Target, isochorismatase: MALTLEQLRADVADILGEDPEEIPVDENLVDYGLDSVRLMSLAAAWRRDHGIEVAFADLAEKPALEAWAPLLGVTG

Starting nanobody (VHH), numbered sequentially along the chain: QLQLVESGGGLVQAGGSMRLSCAASRNDDISHMGWHRQAPGKQRELVAKIRDDEPKYADSVKGRFTISRDNTKNTVYLQMNSLKVEDTAVYYCAALMRYNYRTYWGQGTQVTVSS

The two are predicted to dock like this:
């Protein structure tokens, strides 16, 4: 089942404890509370729930939703 | 199109105070507004943000800086007290737009704190 941009924003909002309206697509998510533990949890959940294979290092290099979208195969 | 105009920057002695202002050309469809800063050779970092009168701050400025907004939500302010040399940076106003979840930036205003 493909991950949508809206679901991606919702997953990030949930792990950060933020309102989805607060999650930008183009800012560094470290400024919003993202850390390595939370990022590993997201990657594990996406692998488990969506079958997505993505390297942690690739997500950590540019921790922004718009950089992640092509790596995660995000659709609409 | 959203436009953000900063004012209030300049030179200040360490321990001093300064107030920055950011006027937005509109206030509908904004999720939050805030301030970021970029020191020479460093990445831009969030300083403070405010949504519905609820402020949040970077740890490095808590207790020294206060973000607020006026009743129209068109203007946000950053009151900077107990300034340190390490606060020297270009300060950028930012607004997150609800319709596309992208951040729009002002031109920046220089704040220089001298010892």
């Amino acid at each position: 089942m493909a991950l949508t941009l809206e679901q991606l924003r919702a997953d990030v909002a949930d792990i950060l404890g933020e309102d989805p309206e607060e999650i930008p697509v183009d800012e560094n998510l470290v400024d919003y509370g993202l850390d390595s533990v939370r990022l590993m949890s997201l990657a594990a959940a996406w692998r488990r729930d969506h079958g997505i294979e993505v390297a942690f290092a690739d997500l950590a290099e540019k921790p922004a939703l718009e950089a992640w979208a092509p790596l995660l195969g995000v659709t609409g | 199109q959203l436009q953000l105009v900063e004012s209030g920057g300049g030179l200040v002695q360490a321990g001093g105070s300064m107030r920055l202002s950011c006027a937005a050309s509109r206030n509908d469809d904004i999720s939050h507004m805030g301030w970021h800063r970029q020191a020479p050779g460093k990445q831009r970092e969030l300083v403070a943000k405010i949504r519905d009168d609820e402020p949040k701050y970077a740890d490095s400025v808590k207790g020294r800086f206060t973000i607020s907004r006026d009743n129209t939500k068109n203007t946000v302010y950053l009151q900077m007290n107990s300034l340190k040399v390490e606060d020297t940076a270009v300060y950028y106003c930012a607004a997150l737009m609800r319709y596309n979840y992208r951040t729009y930036w002002g031109q920046g205003t220089q704040v220089t704190v001298s010892s």

All structures and effects on binding described here come from computation, not from measurement.

## Mutant 1: Thr103Arg

Thr103Arg, in the binder's CDR3, is predicted to be strongly deleterious relative to the starting design, which is the first template. The threonine hydrogen-bonds to target Asp26 and Glu27, rests against Glu27, and also holds Asp26 through its backbone. The arginine mutant yields no reliable model of the complex. A positive charge might seem to suit these acids, but arginine is probably too long for a site that threonine fits closely.

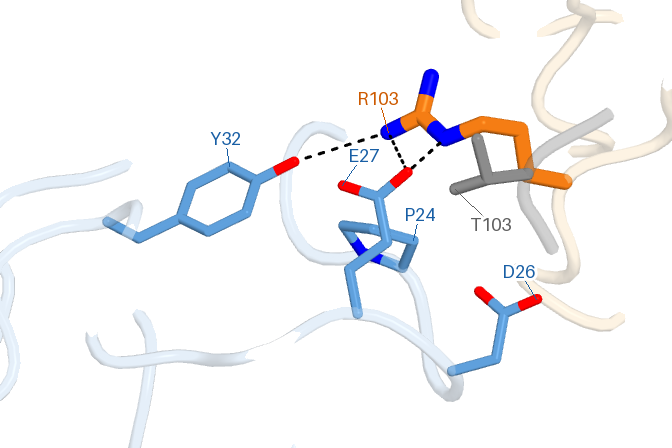
Thr103Arg near target Pro24, Asp26, Glu27 and Tyr32, with the old side chain gray, the new one orange and target residues blue. These views use one predicted model apiece and draw its polar contacts as dashes; the text follows the consensus of the predictions, so the two can differ.

## Mutant 2: Ser31Arg

Ser31Arg, in CDR1, is predicted to be neutral, so the template is unchanged. Arginine keeps the serine's hydrogen bond to the backbone of target Glu21 and adds packing and a salt bridge with that residue. However, binder Arg98 loses its own bridge to Glu21, and binder His32 loses contact with target Tyr32. The gains and losses appear to cancel.

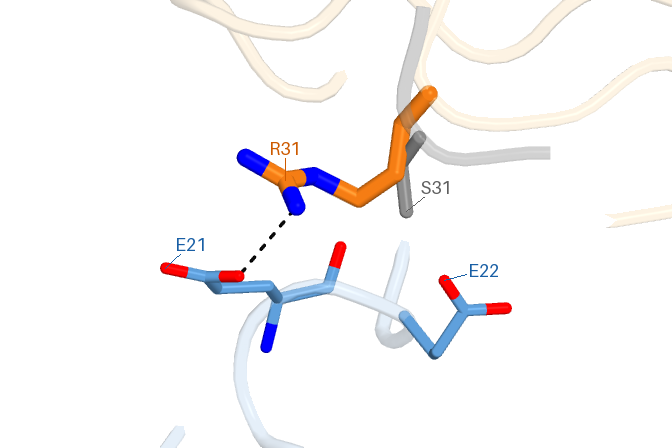
Ser31Arg beside target Glu21 and Glu22.

## Mutant 3: His32Tyr

With His32Tyr in CDR1, predicted affinity falls. Histidine hydrogen-bonds to target Glu22 and Tyr32 and lies against the latter. The new tyrosine still bonds to target Tyr32, but only packs against Glu22.

Polar contacts appear elsewhere, while binder His36, Leu46 and Lys49 lose contacts with target Glu27, Asp31 and Tyr32, respectively. This suggests that the longer side chain shifts how the nanobody sits. Histidine stays.

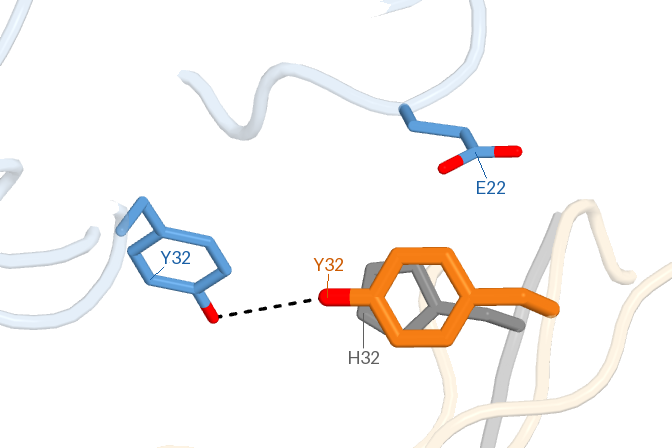
Binder His32Tyr with target Glu22 and Tyr32.

## Mutant 4: Tyr99Gly

Tyr99Gly, in CDR3, leaves predicted affinity about the same and is not carried forward. Neither residue makes a persistent contact with the target, which is probably why a whole aromatic ring can be removed at no evident cost.

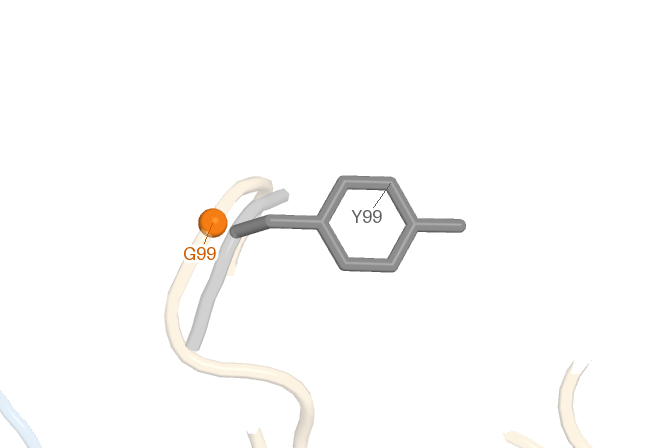
Tyr99Gly, with no target residue near enough to be drawn.

## Mutant 5: Leu96Tyr

The CDR3 mutation Leu96Tyr is expected to reduce affinity greatly. Leucine sits against target Glu22 and Pro24, offering a nonpolar surface suited to the proline ring and the glutamate's carbon chain. With tyrosine, the binder cannot be placed with confidence. The larger, rigid ring may not fit this space, and the template keeps leucine.

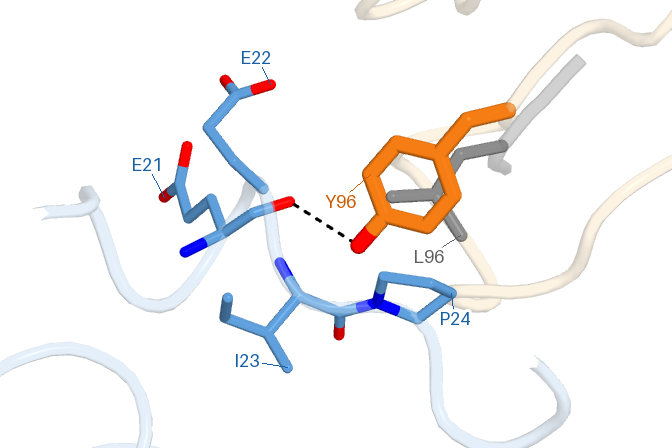
Leu96Tyr facing target Glu21, Glu22, Ile23 and Pro24.

## Mutant 6: Thr103Asn

Thr103Asn, in CDR3, is computed to be highly unfavorable and is dropped. No dependable bound structure emerges to show what becomes of the threonine's bonds to target Asp26 and Glu27. Since a modest polar residue fares poorly just as arginine does, the site probably needs threonine's particular hydroxyl placement and branched shape.

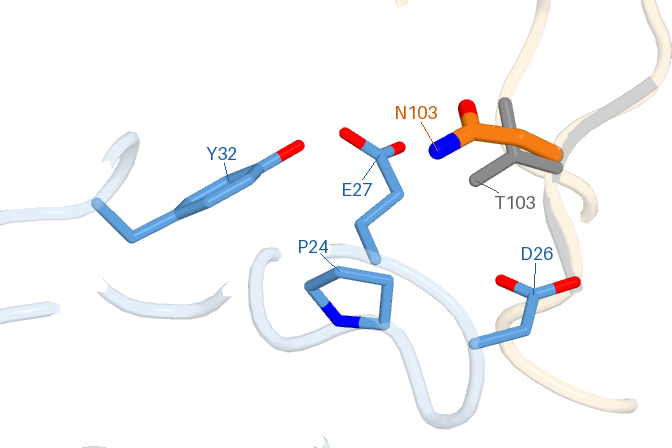
Thr103Asn laid onto the template's pose, near target Pro24, Asp26, Glu27 and Tyr32.

## Mutant 7: Tyr101His

With Tyr101His in CDR3, predicted affinity rises. Tyrosine lies against target Arg9 and Glu21. Histidine gives up the Glu21 contact but keeps the packing with Arg9 and adds a hydrogen bond to it, while the main-chain bond to target Val25 survives.

An uncharged histidine has a ring nitrogen that can accept a hydrogen bond from arginine, a plausible source of the gain. This mutant becomes the template.

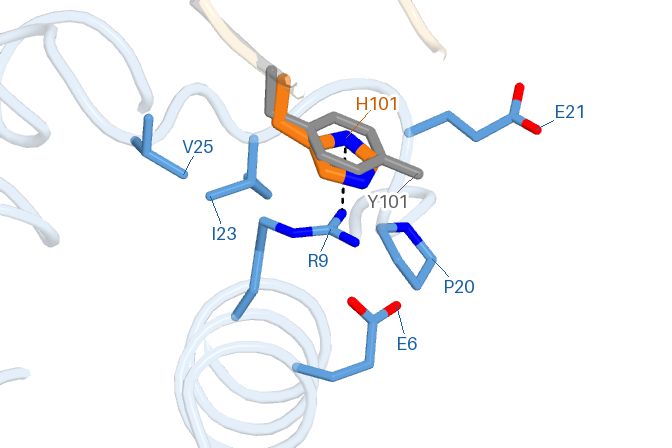
Tyr101His among target Glu6, Arg9, Pro20, Glu21, Ile23 and Val25.

## Mutant 8: Arg51Lys

Arg51Lys, in CDR2, is predicted to be neutral. Arginine forms salt bridges with target Asp19, Glu21 and Glu22. Lysine loses contact with Asp19 but still bridges the glutamates and packs against Glu22. A positive charge near the glutamates thus seems more important than the reach to Asp19. The template retains arginine.

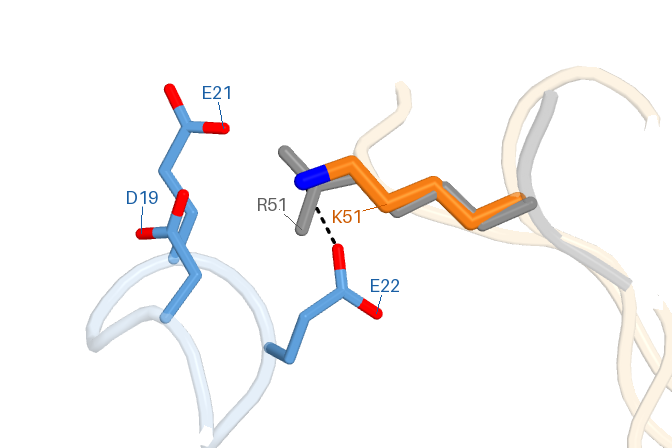
Arg51Lys opposite target Asp19, Glu21 and Glu22.

## Mutant 9: Leu96Asn

Leu96Asn, in CDR3, is computed to be unfavorable and is not kept. Where leucine packs against target Glu22 and Pro24, asparagine only grazes Glu21 and Pro24. Binder His32 also loses its hydrogen bond to target Glu22 and its packing with target Tyr32, and binder Arg51 no longer bridges to Glu21. Leucine's nonpolar bulk may help hold the surrounding polar contacts in place.

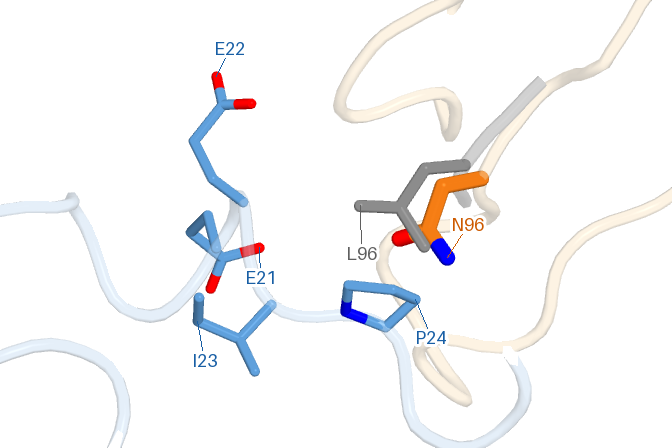
Leu96Asn next to target Glu21, Glu22, Ile23 and Pro24.

## Mutant 10: Asn100Trp

Asn100Trp, in CDR3, makes predicted affinity fall steeply. Asparagine merely brushes target Val25, and the mutant has no trustworthy docked model, so the contacts do not explain the result. One possibility is that asparagine supports a loop shape that tryptophan disturbs. The template is unchanged.

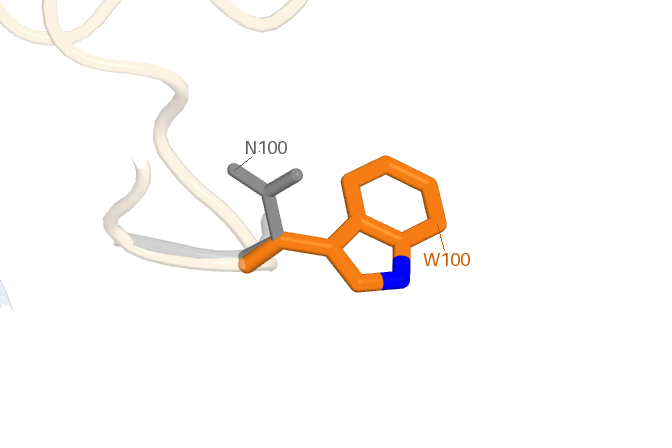
Asn100Trp, with no target residue within drawing range.

## Mutant 11: Leu96Lys

Leu96Lys, in CDR3, is predicted to be severely deleterious. The modelling finds no convincing arrangement once lysine replaces the leucine that rests on target Glu22 and Pro24. Despite the acids nearby, a charged group is probably costly in this packed position. Taken with tyrosine and asparagine, the result points to a need for a medium-sized nonpolar side chain, and leucine remains.

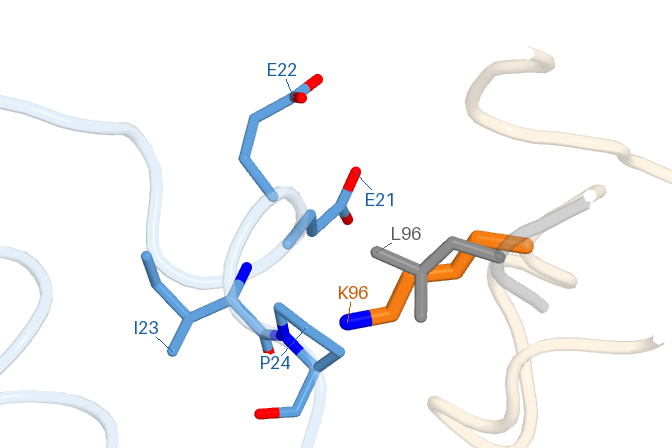
Leu96Lys superimposed on the template's pose, with target Glu21, Glu22, Ile23 and Pro24.

## Mutant 12: Ser31Val

The CDR1 mutation Ser31Val is expected to enhance affinity. Serine's hydrogen bond to the backbone of target Glu21 gives way to packing against Glu21 and Glu22. Elsewhere, binder Arg51 stops packing against target Asp19, and binder Thr103 loses its side-chain bond to target Asp26.

Glutamates have nonpolar stems, and a compact valine may cover them without crowding its neighbors as arginine seemed to. Val31 joins His101 in the template.

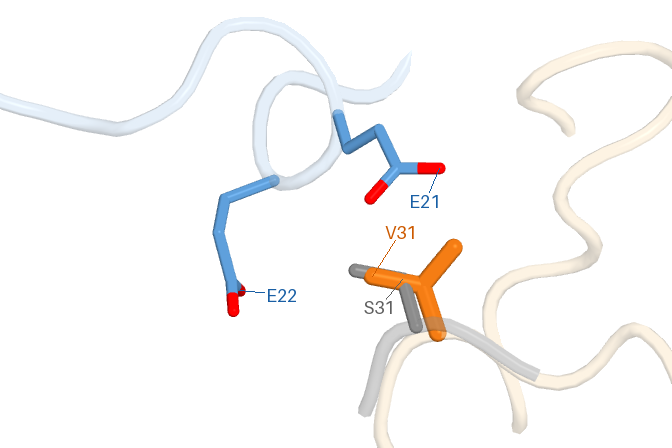
Ser31Val alongside target Glu21 and Glu22.

## Mutant 13: Arg98His

Arg98His, in CDR3, has little computed effect on affinity and is not adopted. The salt bridge to target Glu21 is replaced by a hydrogen bond and packing with the same residue. A full positive charge appears unnecessary here.

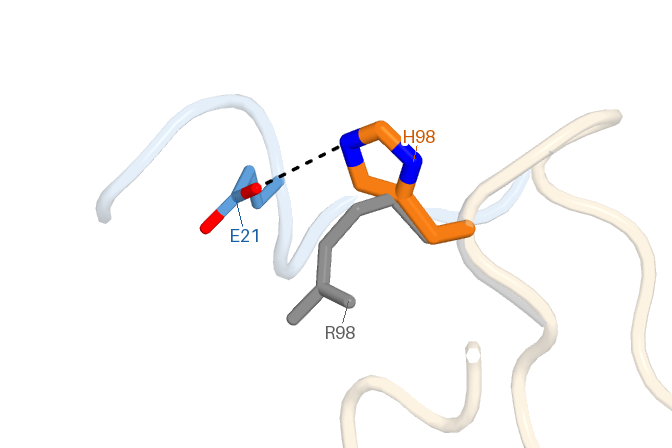
Arg98His near target Glu21.

## Mutant 14: His32Trp

His32Trp, in CDR1, is computed to be very unfavorable. Tryptophan packs against target Glu22 and Tyr32, but of the histidine's hydrogen bonds, that to Tyr32 is gone and that to Glu22 moves to the backbone.

Binder Arg44 gains a salt bridge to target Glu27, and binder Thr103 regains its bond to Asp26. Meanwhile, binder His36, Leu46 and His101 lose hydrogen bonds to target Glu27, Asp31 and Arg9, respectively. As with tyrosine, a larger side chain seems to unsettle distant parts of the interface, and histidine is retained.

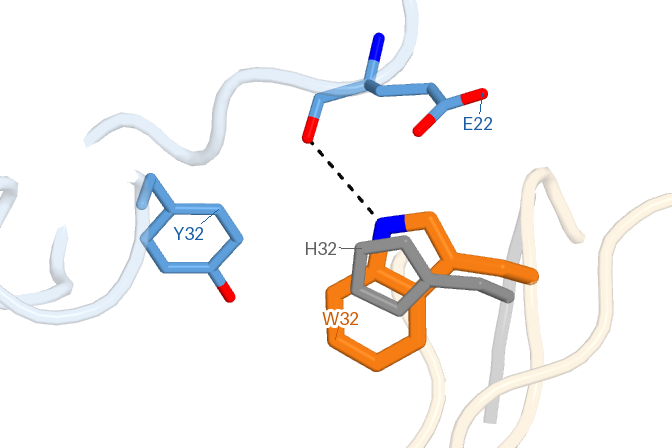
Binder His32Trp against target Glu22 and Tyr32.

## Mutant 15: Lys49Arg

Lys49Arg, in CDR2, is predicted to be beneficial. Arginine preserves the lysine's salt bridge with target Glu22 and its packing against target Tyr32, and extends a bridge to target Glu18. Binder His32 also gains packing with Glu22. The broad guanidinium group can span neighboring carboxylates more readily than lysine's amine, which likely accounts for the gain. Arg49 enters the template.

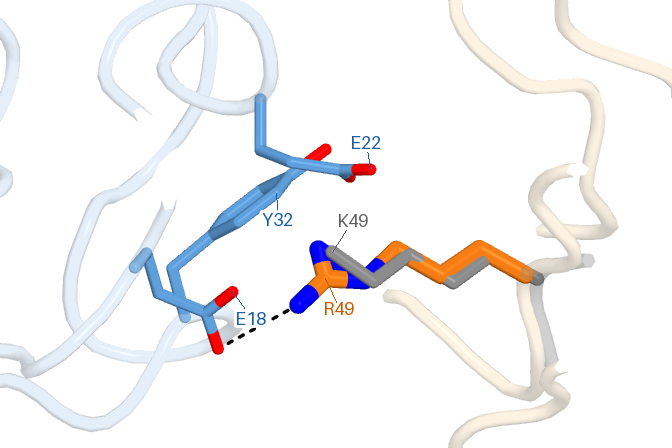
Lys49Arg with target Glu18, Glu22 and Tyr32.

## Mutant 16: Arg98Gly

With Arg98Gly in CDR3, predicted affinity holds roughly steady. Glycine scarcely reaches target Glu21, which loses its salt bridges to binder Arg98 and Arg51, although binder His101 now packs against it. As the histidine mutant also suggested, charge pairing with Glu21 seems to contribute little. Arginine stays in the template.

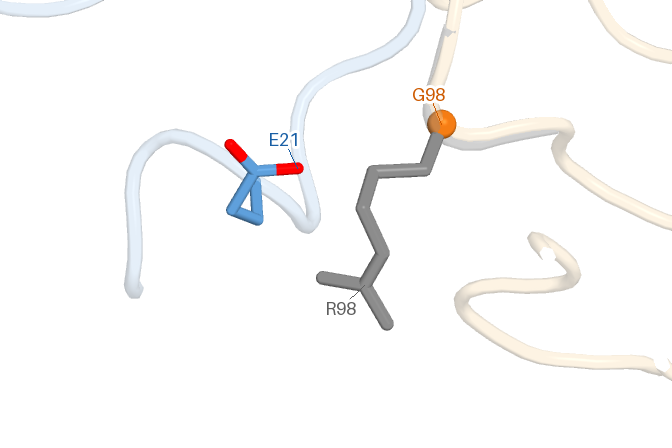
Arg98Gly beside target Glu21.

## Mutant 17: His32Phe

His32Phe, in CDR1, is predicted to be neutral and is not carried forward. Phenylalanine keeps the packing against target Glu22 and Tyr32 without the histidine's hydrogen bonds, and binder Lys56 gains a salt bridge to Glu22. Set against the tyrosine and tryptophan mutants, made on earlier templates, this suggests that size matters more here than hydrogen bonding.

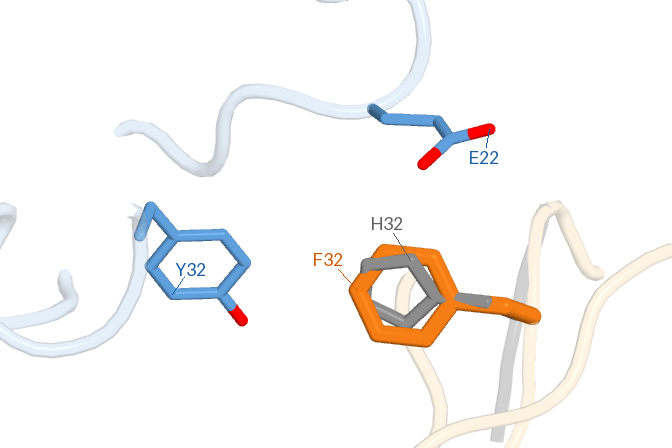
Binder His32Phe next to target Glu22 and Tyr32.

## Mutant 18: Val31Tyr

Val31Tyr, in CDR1, is expected to reduce affinity sharply, so valine stays. Tyrosine still packs against target Glu21 and Glu22 and adds a hydrogen bond to target Asp19, while binder His101 gains contact with Glu21. These contacts do not account for the drop. The bulky ring might introduce strain or displace water from the acids.

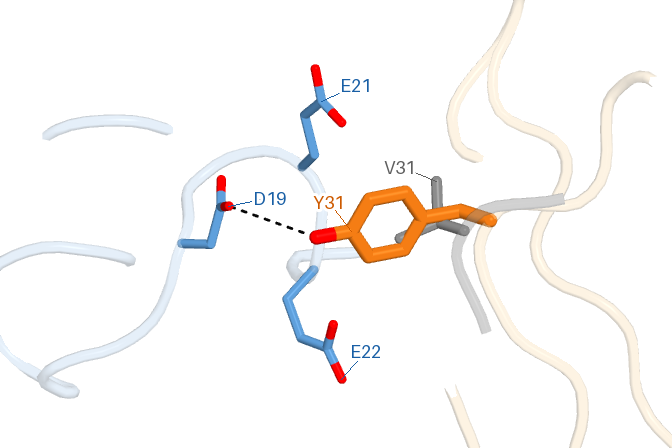
Val31Tyr near target Asp19, Glu21 and Glu22.

## The final template

The best design of the series is mutant 15, which carries Ser31Val, Lys49Arg and Tyr101His: QLQLVESGGGLVQAGGSMRLSCAASRNDDIVHMGWHRQAPGKQRELVARIRDDEPKYADSVKGRFTISRDNTKNTVYLQMNSLKVEDTAVYYCAALMRYNHRTYWGQGTQVTVSS

Its predicted affinity is far above that of the starting design, and its interface is modelled with confidence.

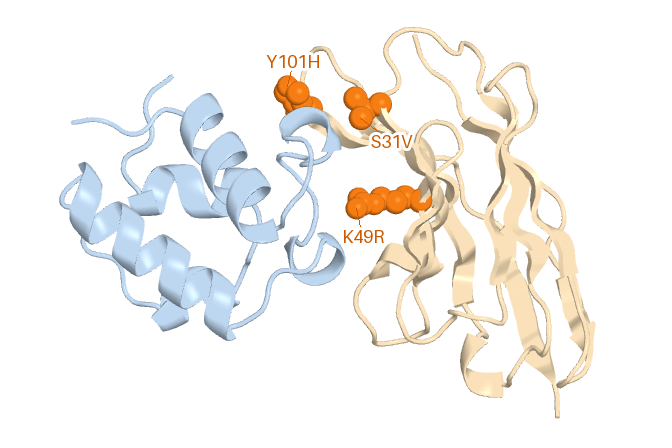
The whole final complex, with the target pale blue, the binder pale orange and the side chains that differ from the start as orange spheres.

## What this target wants from a binder

The predictions favor positive charge in CDR2, facing the target's acidic stretch from Glu18 to Glu22. Binder Arg49 spans Glu18 and Glu22 and is preferred to lysine, while position 51 accepts either residue. Binder Lys56 also pairs with Glu18, though it is untested by mutation.

Around these charges, the predictions favor close fit with limited bulk: valine at binder position 31 against target Glu21 and Glu22, histidine or phenylalanine at 32 against target Glu22 and Tyr32, and leucine at 96 against target Glu22 and Pro24.

Further along CDR3, they favor His101, which bonds to target Arg9 and the Val25 backbone, and Thr103, which bonds to Asp26 and Glu27 in the same target loop as Val25. Binder Arg102 bridges to target Asp26 and Glu66, and framework His36 and Leu46 meet target Glu27 and Asp31, respectively, but no mutant tests their importance. Binder positions 98 and 99 tolerate even glycine.

The changes to avoid, by these predictions, are tyrosine at binder position 31, tyrosine or tryptophan at 32, tyrosine, asparagine or lysine at 96, tryptophan at 100, and arginine or asparagine at 103. Although the site is acidic, introducing a positive charge at 31, 96 or 103 brings no predicted gain, and fit appears to count for more at those positions.